# Swapping residues in a minibinder for a YCII-related domain-containing protein

The target is a YCII-related domain-containing protein from core chlorophytes.

Target sequence: MASAAAAPPPTKYFLLEYKYVPDILEKRGPFRAAHIEGAKKQAEAGKMVLGGAFGESPEGALFVFRDTTAEEVEKFVQADPYVQNGLVPSWKIKPYAVVVGPHA

Starting minibinder: SESEREELREAARIIREAEIEDMPDEDRALLNKFAYGNASNLSREELERLLRSLRRAARRFRERGDEEAAEAAMRIVRRVERALAF

Predicted starting complex, target first:
């Protein structure tokens, strides 16, 4: 009886980093609810482990995606009202190896 | 059209991944509005600024031998020129 099913494939993680415009706090208001809702849906689907802003202004955002592909992360970026409205000049998507913490 | 929008987004991805030299963040933001958002929300002045920046980017890609990125930049240039003609 054992459920000796094959080991699941390793979870794939991706790091998404946004760079924000310097006046992000002044400009984000009309788009913030939809931006946060999009991230929350990813988290509810088990696809986003962590999402937040960094720096004093803030300077950018960092998102850790899981169980997904670079293409799916790219779709999230392209649909993000922050990106669509010019608040995010640039971003990077990178494979991410988790070696410590509750998700290791 | 859907196909034209997909081609525009692919061109924008190509030049982003090739790493655009010396493009100010303000111009990068205009590119993202144009390629991923609603292009009609850019003013004539913003379109003209974006056009100058993309032409410069295409020239720099050619100078370093990146013909694919240069061609992608010029595809976006043609879309901006079309928007300005409207």
């Amino acid at each position: 009886m054992a459920s000796a099913a094959a080991a699941p494939p390793p979870t794939k993680y991706f790091l998404l980093e946004y760079k924000y415009v310097p006046d992000i706090l002044e400009k984000r208001g009309p788009f913030r609810a939809a931006h946060i809702e999009g991230a929350k849906k990813q988290a509810e689907a088990g696809k986003m482990v962590l999402g937040g802003a960094f720096g004093e202004s803030p300077e950018g955002a960092l998102f850790v995606f899981r169980d997904t592909t670079a293409e799916e992360v790219e779709k999230f970026v392209q649909a993000d009202p922050y990106v669509q409205n010019g608040l995010v000049p640039s971003w990077k998507i990178k494979p991410y190896a988790v070696v410590v913490g509750p998700h290791a | 059209s859907e196909s034209e929008r997909e081609e525009l987004r692919e061109a924008a991805r190509i030049i982003r991944e090739a790493e655009i030299e010396d493009m100010p963040d303000e111009d990068r933001a205009l590119l993202n509005k144009f390629a991923y958002g609603n292009a009609s929300n850019l003013s004539r002045e913003e379109l003209e600024r974006l056009l100058r920046s993309l032409r410069r980017a295409a020239r720099r890609f050619r100078e370093r031998g990146d013909e694919e990125a240069a061609e992608a930049a010029m595809r976006i240039v043609r879309r901006v020129e079309r928007a300005l003609a409207f």

Every structure and outcome here comes from computer prediction, and none was measured in the lab.

## R to Y at position 28, N to L at position 32

Q: On the binder's second helix, R28 rests against target P89, while N32 touches target W91 and hydrogen-bonds to the backbone of V88 and P89. What do tyrosine and leucine do here?

A: The pair is predicted to weaken binding sharply, leaving no reliable placement on the target. Leucine cannot make those hydrogen bonds, a plausible cause, though either swap could be responsible. The starting design remains the parent, the best so far.

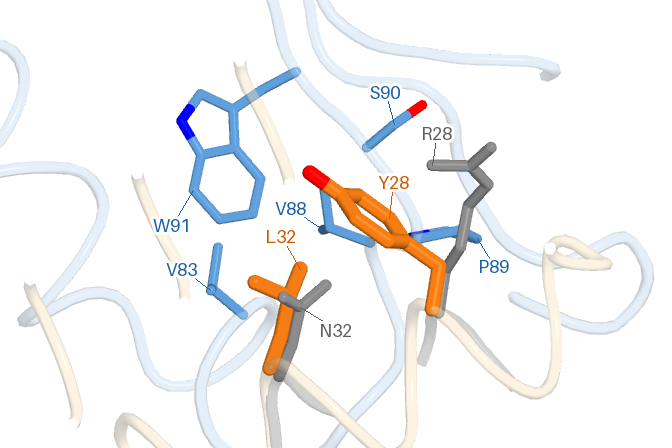
Binder swaps N to L at position 32 and R to Y at position 28, overlaid on the parent's pose near target V88, P89 and W91, with old side chains gray, new ones orange and target residues blue. Dashes in these pictures mark polar contacts in a single prediction; only those that persist from model to model count as bonds in the text.

## R to L at position 16, K to L at position 33

Q: Binder R16, on the first helix, forms a salt bridge with target E74 and leans on W91. Binder K33 lies against target N85 and G86. Can leucine replace both?

A: Predicted binding becomes much weaker, and the parent stays. Leucine cannot pair with E74 and offers nothing polar to N85, so either loss may matter.

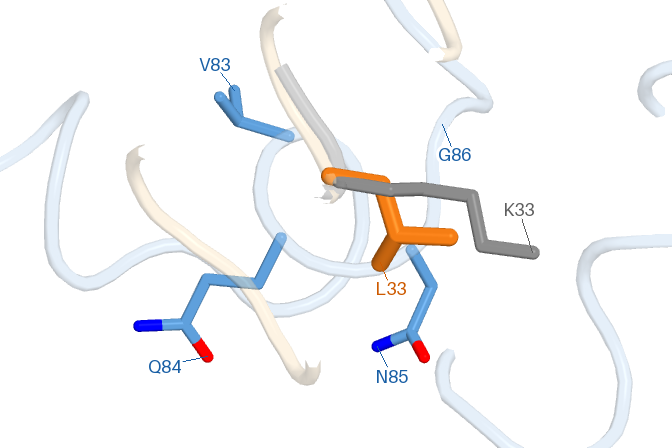
K to L at position 33, overlaid on the parent's pose near target N85 and G86.

## R to S at position 16, R to H at position 28, A to Q at position 29

Q: In the binder, R16 meets target E74 and W91, R28 meets P89, and A29 sits against G86. How does this triple swap fare?

A: It is predicted to weaken binding severely and is dropped. Serine gives up the salt bridge and glutamine may crowd the target's loop, but the effects cannot be separated.

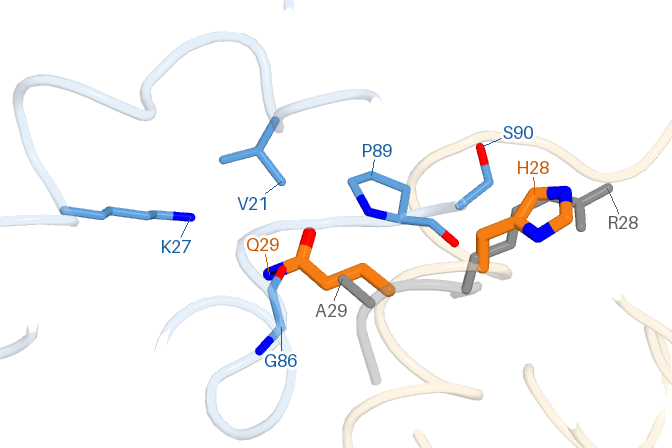
A to Q at position 29 and R to H at position 28, near target G86 and P89.

## D to E at position 25, A to F at position 29, Y to L at position 36

Q: On the second helix, binder D25 makes a salt bridge with target K19 and touches P89. Binder A29 adjoins target G86, and binder Y36 contacts target Q78, Q84 and W91. What follows when all three change?

A: The model predicts far weaker binding, so the parent is kept. Glutamate preserves the charge, which casts more suspicion on the added bulk at 29 or the lost ring at 36.

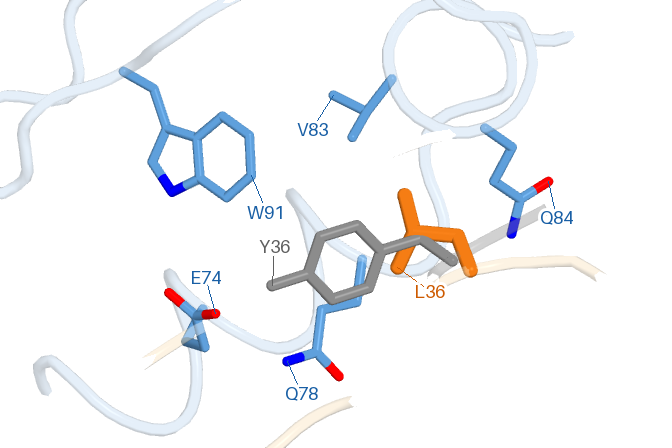
Y to L at position 36, overlaid on the parent's pose near target Q78, Q84 and W91.

## N to Q at position 32

Q: Binder N32 hydrogen-bonds to the target backbone at V88 and P89. Does it matter if its amide sits one carbon farther out?

A: This swap alone is predicted to weaken binding drastically and is discarded. No dependable complex emerges. Hydrogen bonds demand precise distances and angles, and the longer side chain probably misplaces the amide.

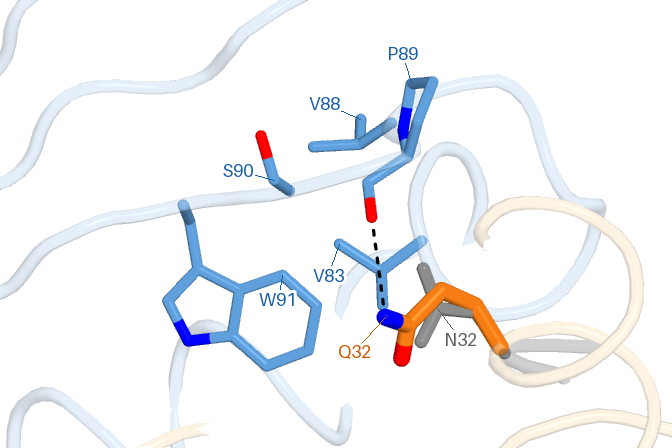
N to Q at position 32, near target V88, P89 and W91.

## D to W at position 25

Q: Binder D25 pairs with target K19 and touches P89. What happens when a large aromatic ring replaces its charge?

A: The swap is predicted to strengthen binding, and this candidate becomes the parent. W25 loses the salt bridge but lies against target V21, P22 and P89. Covering these nonpolar side chains likely more than repays the loss.

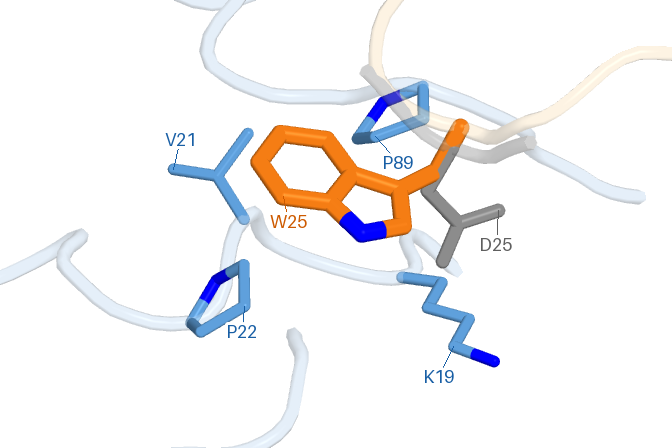
D to W at position 25, near target K19, V21, P22 and P89.

## R to K at position 16, R to Q at position 28, G to V at position 37

Q: Binder R16 contacts target E74 and W91, and binder R28 contacts target P89. Binder G37, in the loop after the second helix, just grazes target Q84. What do these swaps bring?

A: They bring a steep fall in predicted binding, and the W25 parent stands. Lysine keeps the charge but lacks arginine's flat tip, while branched valine may strain the loop. Neither explanation is tested alone.

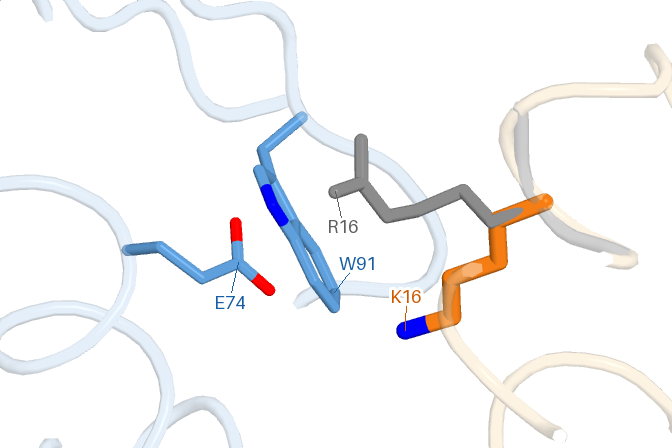
R to K at position 16, overlaid on the parent's pose near target E74 and W91.

## R to H at position 13, R to K at position 16, Y to H at position 36

Q: Binder R13 brushes target E74, the salt-bridge partner of binder R16. Binder Y36 meets target Q78, Q84 and W91. How do two histidines and a lysine compare?

A: They are predicted to weaken binding greatly and are set aside. Histidine is mostly uncharged and smaller than either residue it replaces, so both the attraction to E74 and the cover over W91 may suffer.

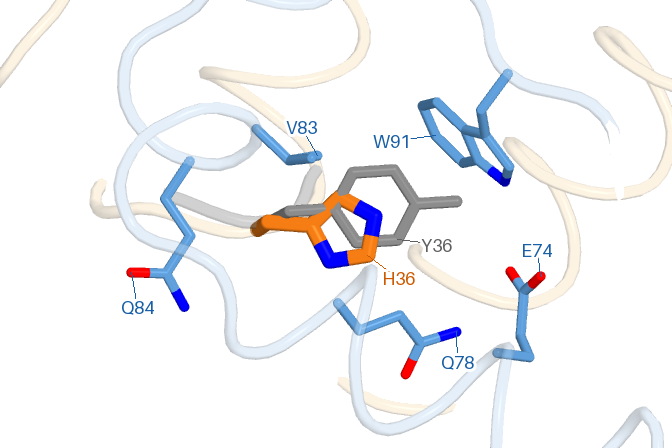
Y to H at position 36, overlaid on the parent's pose near target Q78, Q84 and W91.

## R to E at position 28, N to S at position 32, Y to D at position 36

Q: Binder R28, N32 and Y36 line one face of the second helix, spanning target P89, W91 and Q78. What if that face carries two acids and a serine?

A: Modelled binding weakens dramatically, and the parent is unchanged. Serine may fall short of the target backbone, and aspartate cannot replace a ring's broad surface.

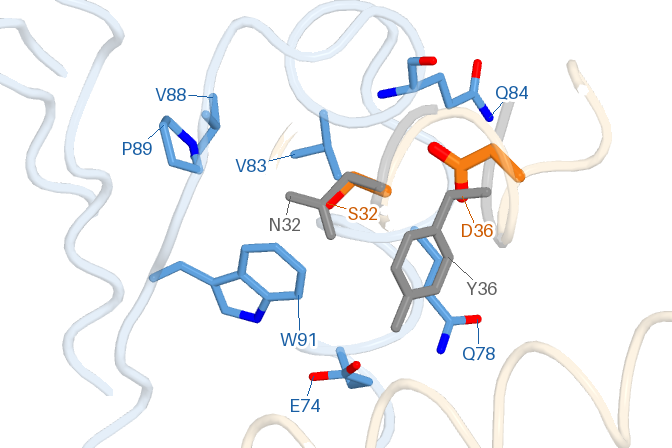
N to S at position 32 and Y to D at position 36, overlaid on the parent's pose near target Q78, V88, P89 and W91.

## G to Y at position 37

Q: Binder G37 makes only glancing contact with target Q84. What does a tyrosine do there?

A: On its own, it is predicted to weaken binding heavily and is rejected. The old contact hardly explains this. The spot may lack room, or the binder's loop may need a backbone shape that glycine adopts most easily.

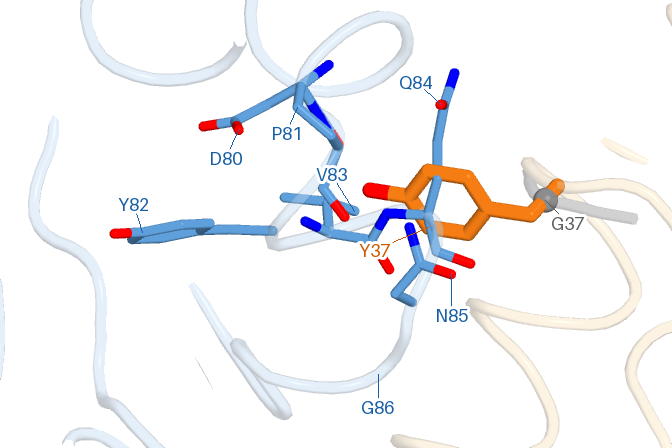
G to Y at position 37, overlaid on the parent's pose near target V83, Q84 and N85.

## K to N at position 33

Q: Binder K33 lies along target N85 and G86. How does a shorter, neutral side chain perform?

A: Much weaker binding is predicted, with no trustworthy docking, so K33 stays. The position seems to need length, positive charge or both. Asparagine is also a poorer helix former.

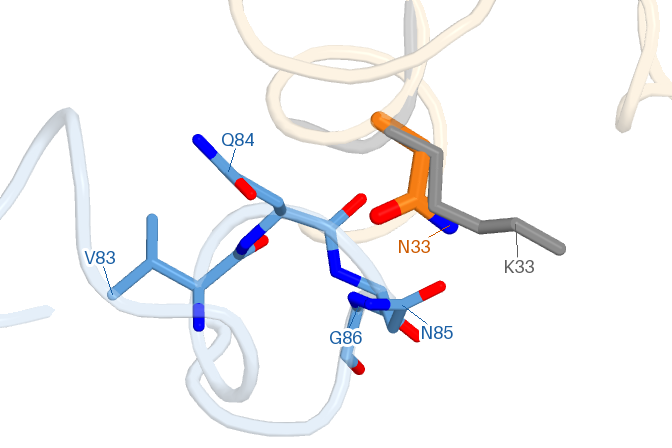
K to N at position 33, overlaid on the parent's pose near target N85 and G86.

## N to F at position 32, Y to N at position 36

Q: Binder N32 bonds to the target backbone, and both it and binder Y36 touch target W91. Can the amide and the aromatic ring trade places?

A: The exchange is predicted to weaken binding by a wide margin and goes no further. Phenylalanine's ring cannot make the backbone hydrogen bonds, and asparagine at 36 probably covers less of W91.

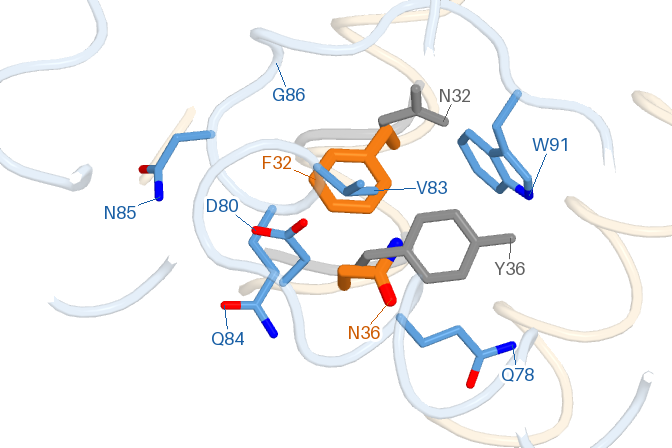
N to F at position 32 and Y to N at position 36, overlaid on the parent's pose near target Q78, Q84 and W91.

## R to W at position 28, K to R at position 33

Q: Binder R28 rests on target P89, and binder K33 on target N85 and G86. What comes of tryptophan and arginine here?

A: Together they are predicted to strengthen binding, giving a new parent with W25, W28 and R33. Both new residues keep the old partners, so the contacts do not explain the gain. Tryptophan may stack well on proline, and arginine stays long and positive, but neither can take sole credit.

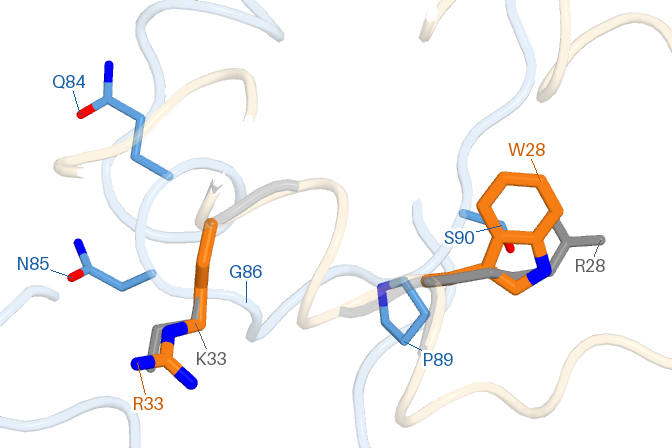
K to R at position 33 and R to W at position 28, near target N85, G86 and P89.

## R to Y at position 33, G to N at position 37

Q: Binder R33 now meets target N85 and G86, while binder G37 skims target Q84. How do tyrosine and asparagine fare?

A: Predicted binding falls steeply, and the parent holds. Both the positive charge and the glycine are gone, and the earlier single swaps suggest that either loss could suffice.

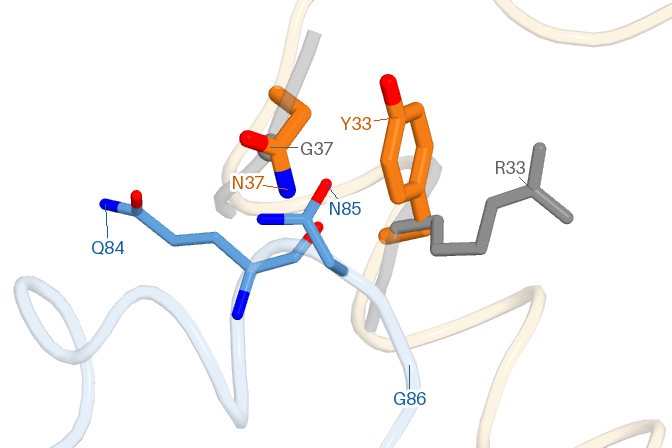
R to Y at position 33 and G to N at position 37, overlaid on the parent's pose near target Q84, N85 and G86.

## W to D at position 25, W to K at position 28, F to Q at position 86

Q: Binder W25 covers target V21, P22 and P89, and binder W28 also touches P89. The binder's last residue, F86, has no lasting target contact. What if all three turn polar?

A: This candidate is predicted to strengthen binding greatly and becomes the parent. D25 regains its salt bridge to K19, both it and K28 touch P89, and binder Q86 still has no stable partner.

The contacts do not account for so large a gain, since tryptophan earlier beat aspartate at 25. The better choice there may depend on its neighbors, or the other swaps may supply the benefit.

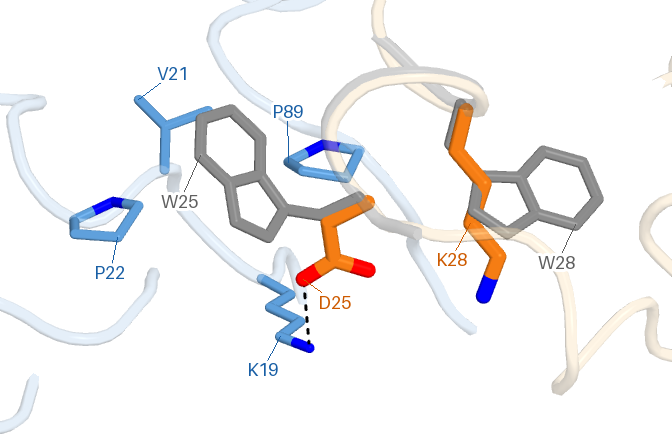
W to D at position 25 and W to K at position 28, near target K19, V21, P22 and P89.

## R to W at position 16, D to V at position 25, G to A at position 37

Q: Binder R16 and D25 form salt bridges with target E74 and K19, and binder G37 lightly touches target Q84. What do three nonpolar replacements do?

A: They are predicted to weaken binding profoundly and are not kept. Both salt bridges become impossible. Because the one at 25 was dispensable with tryptophan, positions 16 and 37 are at least as suspect.

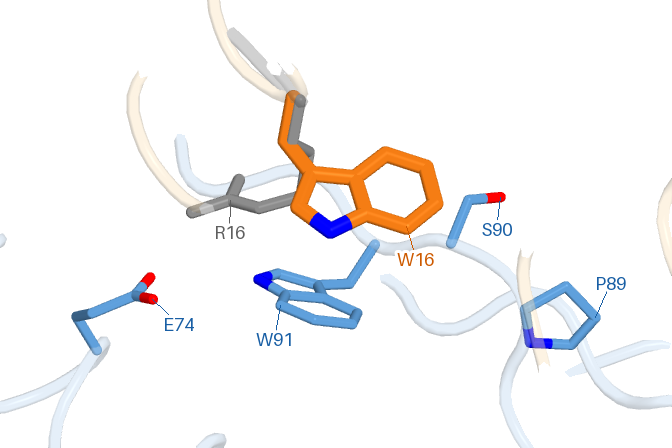
R to W at position 16, overlaid on the parent's pose near target E74 and W91.

## The best design

The best candidate differs from the start by R to K at position 28, K to R at position 33 and F to Q at position 86. It is predicted to bind far more strongly, with a confidently modelled interface.

Final sequence: SESEREELREAARIIREAEIEDMPDEDKALLNRFAYGNASNLSREELERLLRSLRRAARRFRERGDEEAAEAAMRIVRRVERALAQ

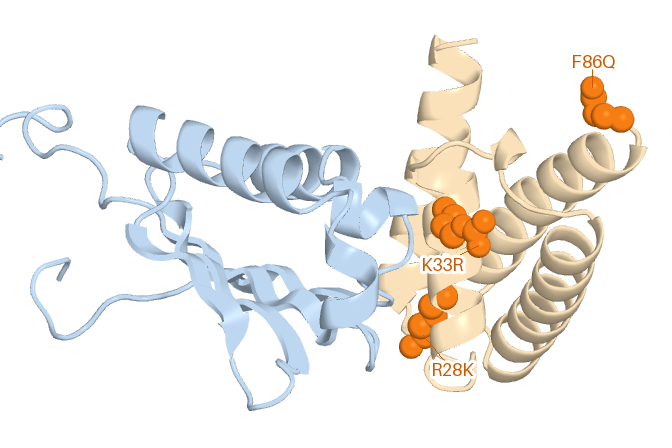
The whole final complex, with the target pale blue, the binder pale orange and side chains that differ from the start as orange spheres.

## What this target wants

The predictions favor a binder helix laid along the target's loop from G86 to P89. Single swaps give the clearest advice: keep asparagine at binder position 32 for its backbone hydrogen bonds, lysine or arginine at 33 beside target N85 and G86, and glycine at 37. Avoid glutamine, asparagine and tyrosine at those positions, respectively.

The best design also uses R16 against target E74 and W91, a small A29 against G86, Y36 against Q78 and W91, and R9 against Q78. Every candidate that changed 16, 29 or 36 lost heavily in predicted binding, though always with other swaps present.

There is more freedom near target P89. Binder position 25 accepts aspartate paired with target K19 or tryptophan over V21 and P22, while 28 accepts arginine, tryptophan or lysine. The predictions most favor D25 and K28 together with R33 and a terminal glutamine.